A binder for the ferrous iron transporter FeoA-like domain-containing protein from the Terrabacteria group has to reconcile several kinds of chemistry. The site combines a strand offering backbone hydrogen bonds, a proline-containing loop, and a helix where greasy leucines sit beside charged side chains. Every structure and outcome described here is computed, and nothing has been measured.

The target sequence is: MTLDELPRSGRAMVTGLDASGAARRRLMDLGVLPGVEVTAEGTSPLGDPTAYRVRDTVIALRRVQARGIHVVLWGER

The starting design, an 85-residue minibinder, is: QRERERREAREQMRAVLAAMSEEERAWLRRLLDRLARRAEEERRRGEAPRVRSVRIYREEDANGNPLPDAQGAGLSPEEVQAVLQ

Predicted complex (target, then binder):
Amino acid sequence: MTLDELPRSGRAMVTGLDASGAARRRLMDLGVLPGVEVTAEGTSPLGDPTAYRVRDTVIALRRVQARGIHVVLWGER
Amino acid sequence: QRERERREAREQMRAVLAAMSEEERAWLRRLLDRLARRAEEERRRGEAPRVRSVRIYREEDANGNPLPDAQGAGLSPEEVQAVLQ
Repeated sequence: MTLDELPRSGRAMVTGLDASGAARRRLMDLGVLPGVEVTAEGTSPLGDPTAYRVRDTVIALRRVQARGIHVVLWGER
Repeated sequence: QRERERREAREQMRAVLAAMSEEERAWLRRLLDRLARRAEEERRRGEAPRVRSVRIYREEDANGNPLPDAQGAGLSPEEVQAVLQ
């Protein structure tokens, strides 16, 4: 699944990024890396952007970026 | 100088915030209020704040010019609130 599909308060682990080059570097500099936990903090009433927490940072991302971030649900047991 | 770096971070945040719509800024203000209240509660419990920084992914400013790469230092929710005022 992709990060934009994560429901509010949902937890997931990043498995991969579609972005390359500078866009990929920017996401990685923000802490969006394979193996890292991410949680959804809430979406704008307009449906974009959405706030995500990665470690101790909350990052506002738009759906166009979030749909390029692949995740698996965290703690699905 | 550290003070200069912090001033530059605030100026960069202002540029990012200026590129957002009023509706997006209103949502961000509510998010920051929520994060700041959580941090206050955590502090009262003697806990380190769970959220220490807020960043906004944006590649271009309001004029379409490339923004610098993400800076190393993020601003706390309270610091972003002060810039957003």

The binder's first strand pairs with target residues D56, V58 and A60, while its second helix lies across the target's E41–P49 loop. Every substitution is in the binder, and each mutant is made from the best design so far.

M20Y, in a loop just before the second helix, comes out ahead in the prediction. The methionine has no stable contact, whereas the tyrosine grazes target P49, A60 and R62, and binder D69 gains contact with target A22. The ring may help cover the rim of the interface. Y20 is carried forward.

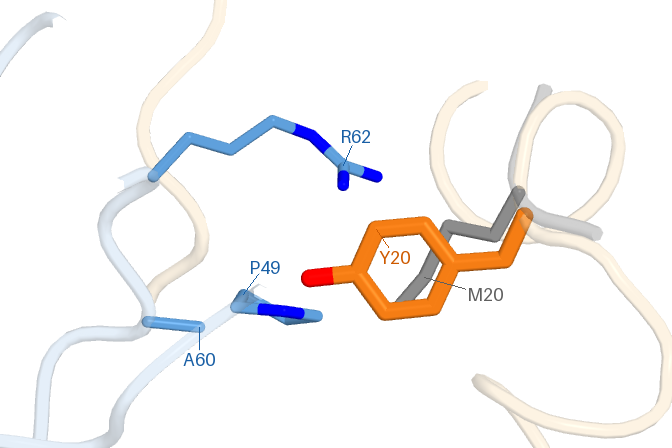
M20Y is shown with the old side chain in gray, the new one in orange, and target P49, A60 and R62 in blue. These views use one predicted model apiece and draw its polar contacts as dashes; some don't hold up in repeat predictions, and the text doesn't count them.

Combining E24D, V51L, E59P and Q71P sharply decreases predicted affinity. The original E24 forms a salt bridge with target R62, V51 rests on target R53 and V58, and the other two meet the target's helix. The mutant cannot be placed reliably, so its contacts offer no explanation.

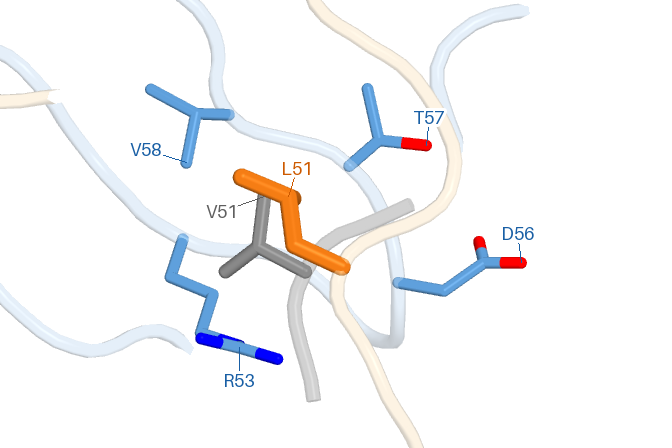
V51L is shown near target R53, D56, T57 and V58.

A mutant with E24D, R50I, V51A and I56L also falls far behind in the prediction, again without a dependable binding mode. It alters side chains that touch target P49, R62, R53, V58 and A60. Both combinations shorten E24 and replace V51, but neither isolates a cause.

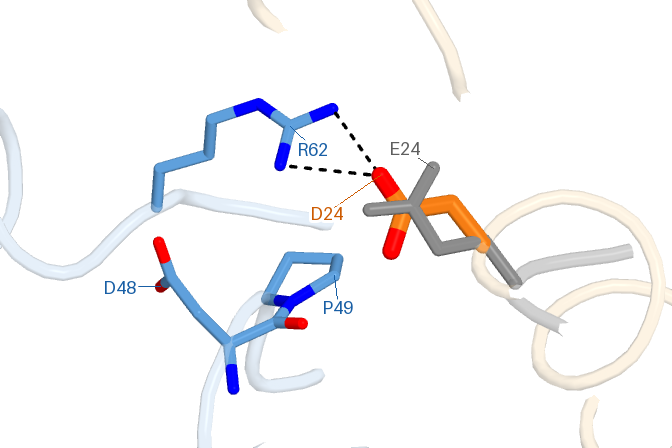
E24D is shown with target D48, P49 and R62.

Y20D weakens the modelled interaction. Aspartate still brushes target R62 but no longer reaches P49 or A60, and the binder loses some packing against the target's helix. Ring size seems more useful here than a charge complementary to the arginine.

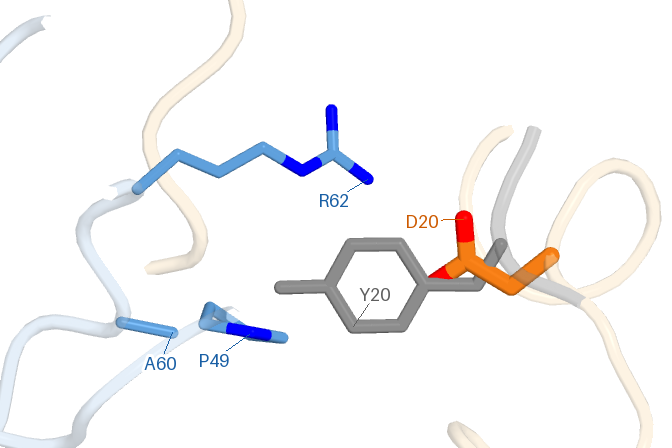
Y20D appears beside target P49, A60 and R62.

R34E, in the second helix, leaves predicted affinity about the same and is not kept. It removes a positive charge near target R8, but also a hydrogen bond to the backbone of target E41. The effects may cancel, and the glutamate finds no lasting partner.

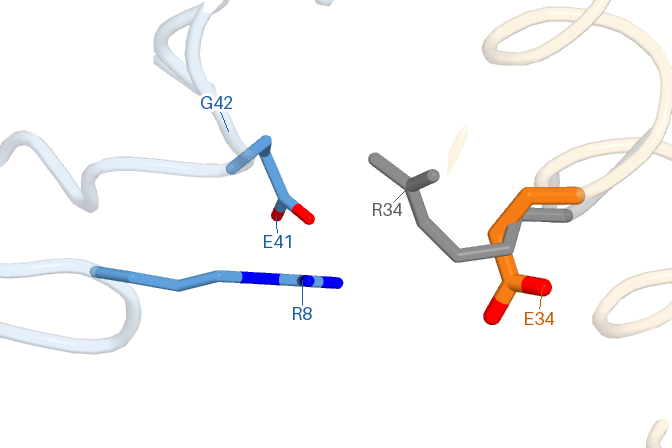
R34E is shown with target R8, E41 and G42.

R58Q, in the loop after the binder's strand, is computed to be favorable. The arginine only skims target R26, while the glutamine hydrogen-bonds to it through its own backbone. Shedding a positive charge near target R26 and R62 plausibly helps. Q58 joins Y20 in the best design so far.

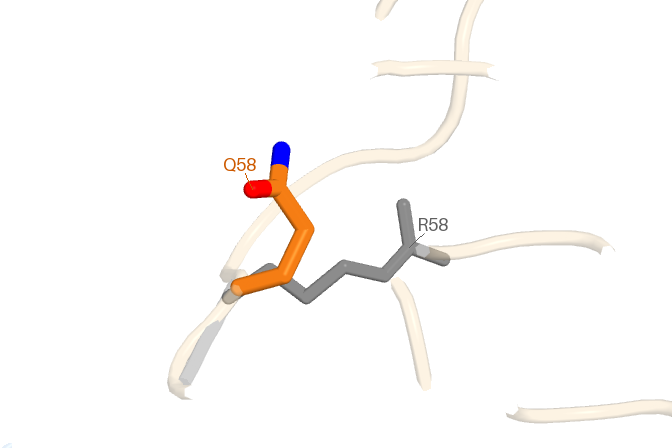
The binder's R58Q substitution is shown in close-up.

Together, R50Q, Y57E, E59P and P68M underperform in silico. Binder Y57 normally nestles against target R26, L27, L30, L61 and Q65. Glutamate gains a salt bridge to R26 but gives up L27 and Q65, while binder positions 58, 68 and 69 lose their polar links to R26. Those losses may outweigh the new bridge, though no single substitution can be blamed.

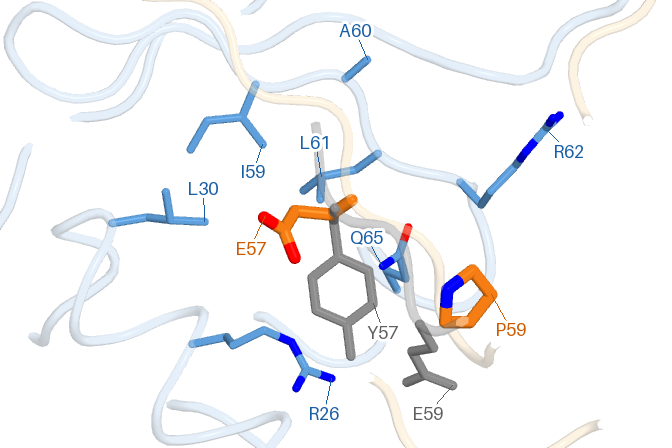
Y57E and E59P are shown among target R26, L30, L61, R62 and Q65.

With E59D alone, predicted affinity decreases. The shorter loop side chain settles against target R26, where glutamate lightly touches A23 and R26. Meanwhile, binder D69 ends up near target D29, a possible source of repulsion.

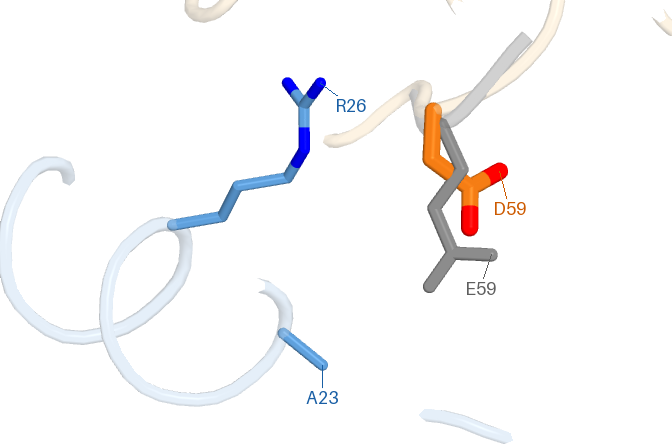
E59D appears with target A23 and R26.

P68I, farther along that loop, comes out behind in the prediction. A backbone hydrogen bond to target R26 gives way to simple packing, and binder D69 loses a salt bridge to target R25. Proline's rigidity may hold the loop in a useful shape.

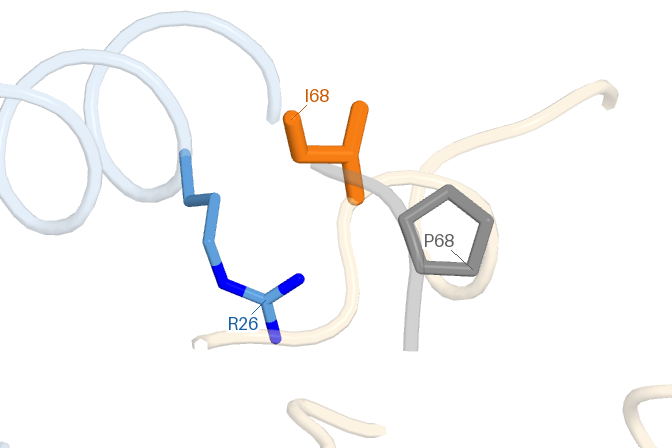
P68I is shown next to target R26.

The set Y20F, E24L, L35V and Y57M is computed to be strongly unfavorable. Leucine at 24 cannot form the salt bridge to target R62, valine at 35 no longer reaches target V58, and F20 makes no persistent contact. Methionine keeps the partners of Y57, so the damage may lie elsewhere, but the effects cannot be separated.

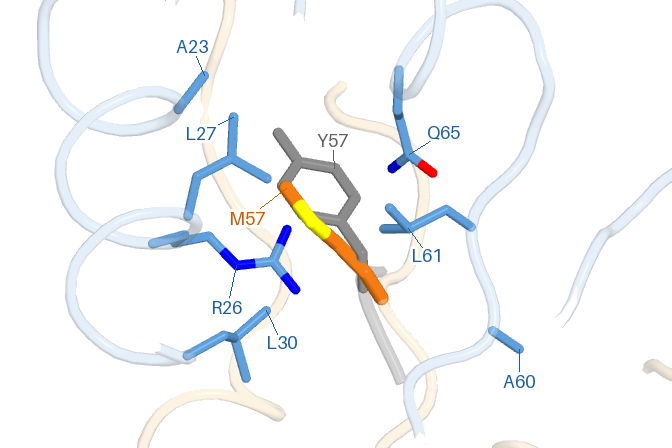
Y57M is shown among target R26, L27, L30, L61 and Q65.

A mutant carrying W27R, E59D, A70P and Q71G outperforms the best design so far in silico. In the second helix, tryptophan spreads over target T43–P45 and P49–A51. Arginine instead follows target P45, L46 and G47 and hydrogen-bonds to the backbone of P45 and D48. Binder L28 now meets target P49, and the new P70 lies against target R26, D29 and L30. All four substitutions are carried forward, including E59D, which is unfavorable alone.

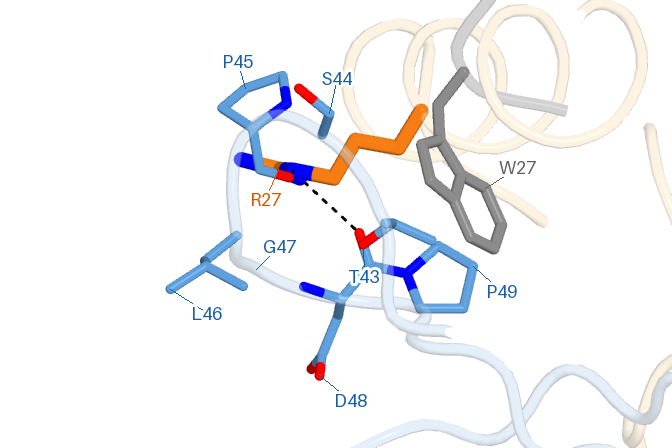
W27R is shown along the target loop from T43 to P49.

With R27L, R50Q, D59Q and P70Y, the modelled interaction gets much weaker. Leucine touches target G47 and D48, but its side chain cannot donate arginine's hydrogen bonds, and tyrosine at 70 loses contact with target D29. Either loss could contribute.

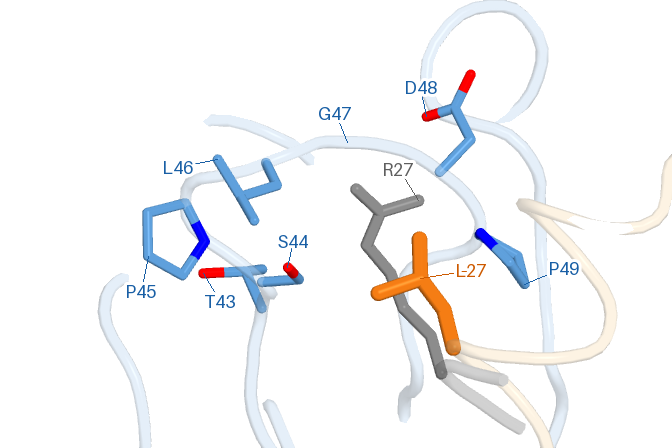
R27L is shown beside target residues T43 to P49.

I56K, in the binder's strand, greatly decreases predicted affinity. Isoleucine sits against target A60, whereas the lysine mutant has no trustworthy placement. A charge is probably hard to accommodate in this nonpolar spot, and lysine also lacks the branching that suits isoleucine to a strand.

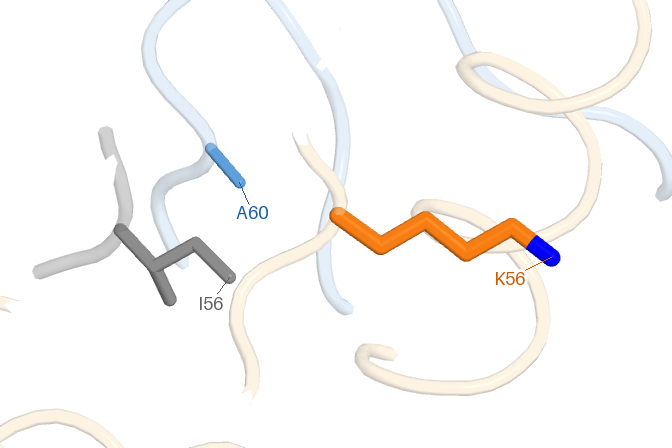
I56K is overlaid on the earlier design's pose, beside target A60.

The reversion R27W comes out behind in the prediction. Tryptophan recovers its broad packing, but the hydrogen bonds to target P45 and D48 disappear, as does the contact between binder L28 and target P49. This isolates position 27: in this background arginine is preferred, probably because it satisfies the loop's backbone carbonyls.

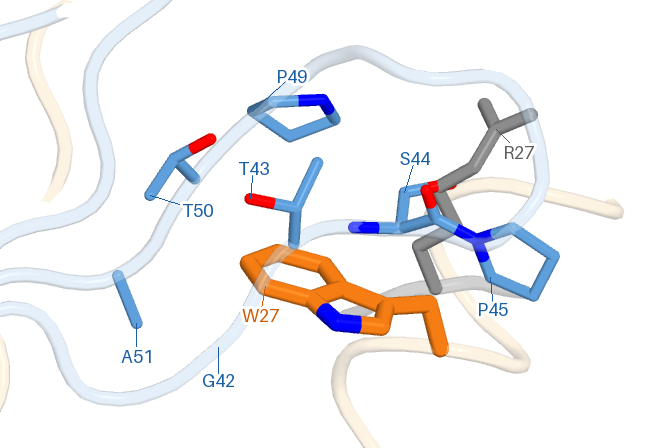
R27W appears with target G42 to P45 and P49 to A51.

E24Y underperforms by a wide margin in silico. Glutamate touches target D48 and P49 and pairs with R62, while tyrosine merely grazes A60. Binder I56 also loses its packing on that alanine. The salt bridge appears worth having even with the target's acidic D48 close by.

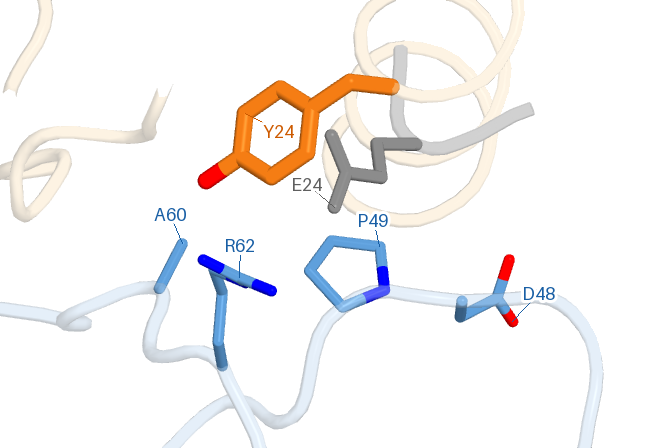
E24Y is shown with target D48, P49, A60 and R62.

R27F makes the modelled interaction far weaker. The ring lies on target G42, T43, S44 and P49 without replacing arginine's hydrogen bonds. As with tryptophan, covering the loop seems a poor exchange for bonding to it.

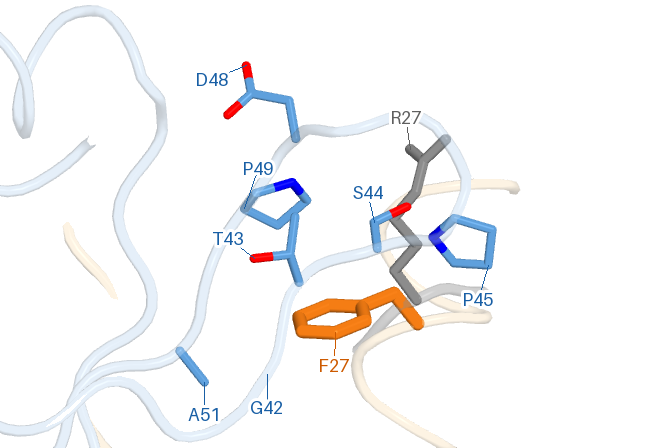
R27F is shown near target G42 to P45, D48 and P49.

Y57L is computed to be highly unfavorable. Leucine preserves the backbone pairing with target A60 and most of the packing, but loses target R26. A new salt bridge from binder D59 to that arginine does not make up the difference. Tyrosine's size and flat face probably fit this patch better.

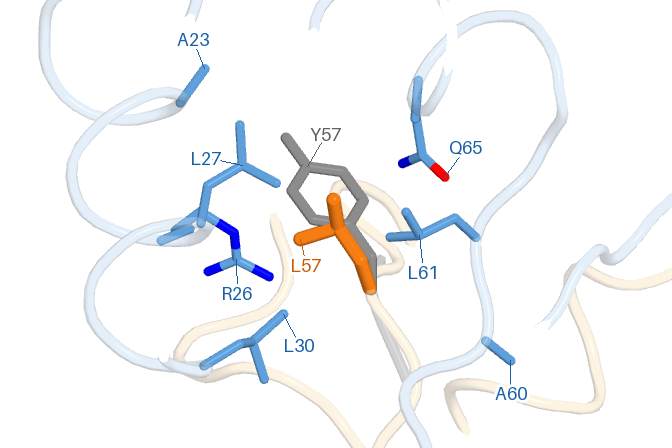
Y57L appears among target R26, L27, L30, L61 and Q65.

Predicted affinity decreases steeply with P68W. Tryptophan finds no regular partner, the backbone hydrogen bond to target R26 goes, and binder P70 comes away from target D29 and L30. Like P68I, this suggests that the proline positions its neighbors.

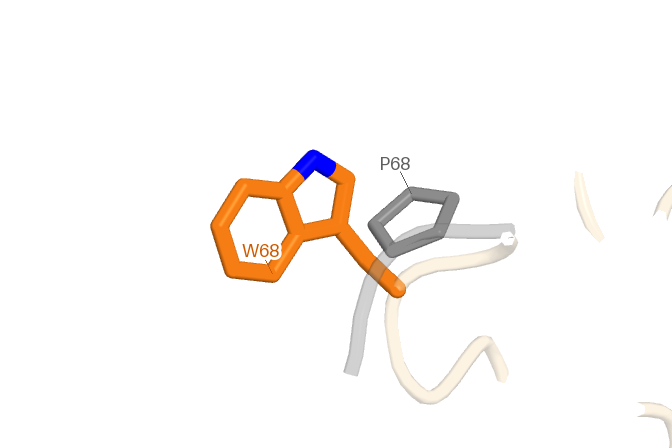
The binder's P68W substitution is shown in close-up.

The combination Y20Q, E24A, R27G and R30M lands far behind in the prediction. Positions 20 and 24 disengage, and glycine trades arginine's bonds for a backbone hydrogen bond to target S44. Methionine adds contact with target L46, apparently too little to compensate. Glycine may also loosen the helix, though the individual effects are unresolved.

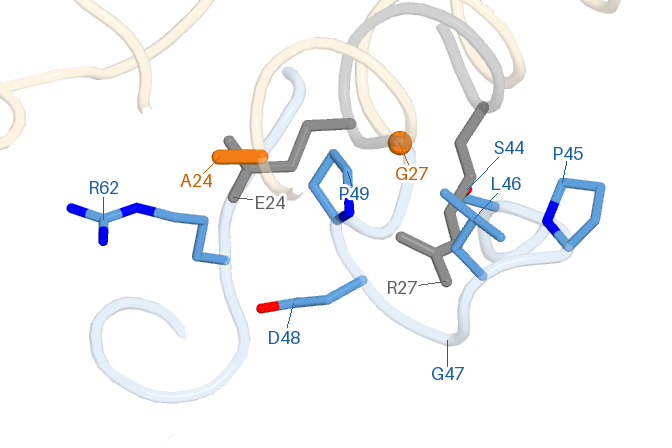
R27G and E24A are shown with target S44 to P49 and R62.

The best design overall carries M20Y, W27R, R58Q, E59D, A70P and Q71G. It comes out far ahead of the start in the prediction, with a confidently modelled interface.

Its sequence is: QRERERREAREQMRAVLAAYSEEERARLRRLLDRLARRAEEERRRGEAPRVRSVRIYQDEDANGNPLPDPGGAGLSPEEVQAVLQ

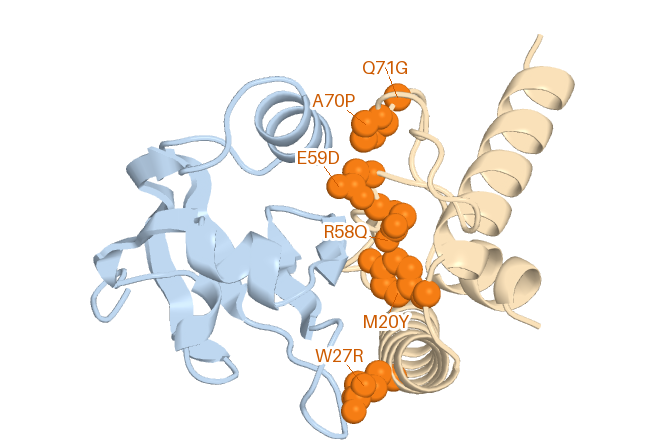
The final complex shows the target in pale blue and the binder in pale orange, with side chains that differ from the start as orange spheres.

The predictions favor a binder whose backbone, from position 52 to 57, pairs with target D56, V58 and A60, supported by nonpolar isoleucine at 56 and tyrosine at 57 against the leucine-rich patch. Around the second helix, they favor tyrosine at 20, glutamate at 24 to meet target R62, and arginine at 27 to bond with the target loop's backbone. Near the target's helix, they prefer neutral glutamine to arginine at 58 and want proline at 68. Proline at 70 packs well, though its contribution is never isolated, and position 34 tolerates a charge reversal. The changes they discourage are lysine at 56, smaller replacements for either tyrosine, bulky residues at 68, and exchanging the polar bonds at 24 and 27 for hydrophobic bulk.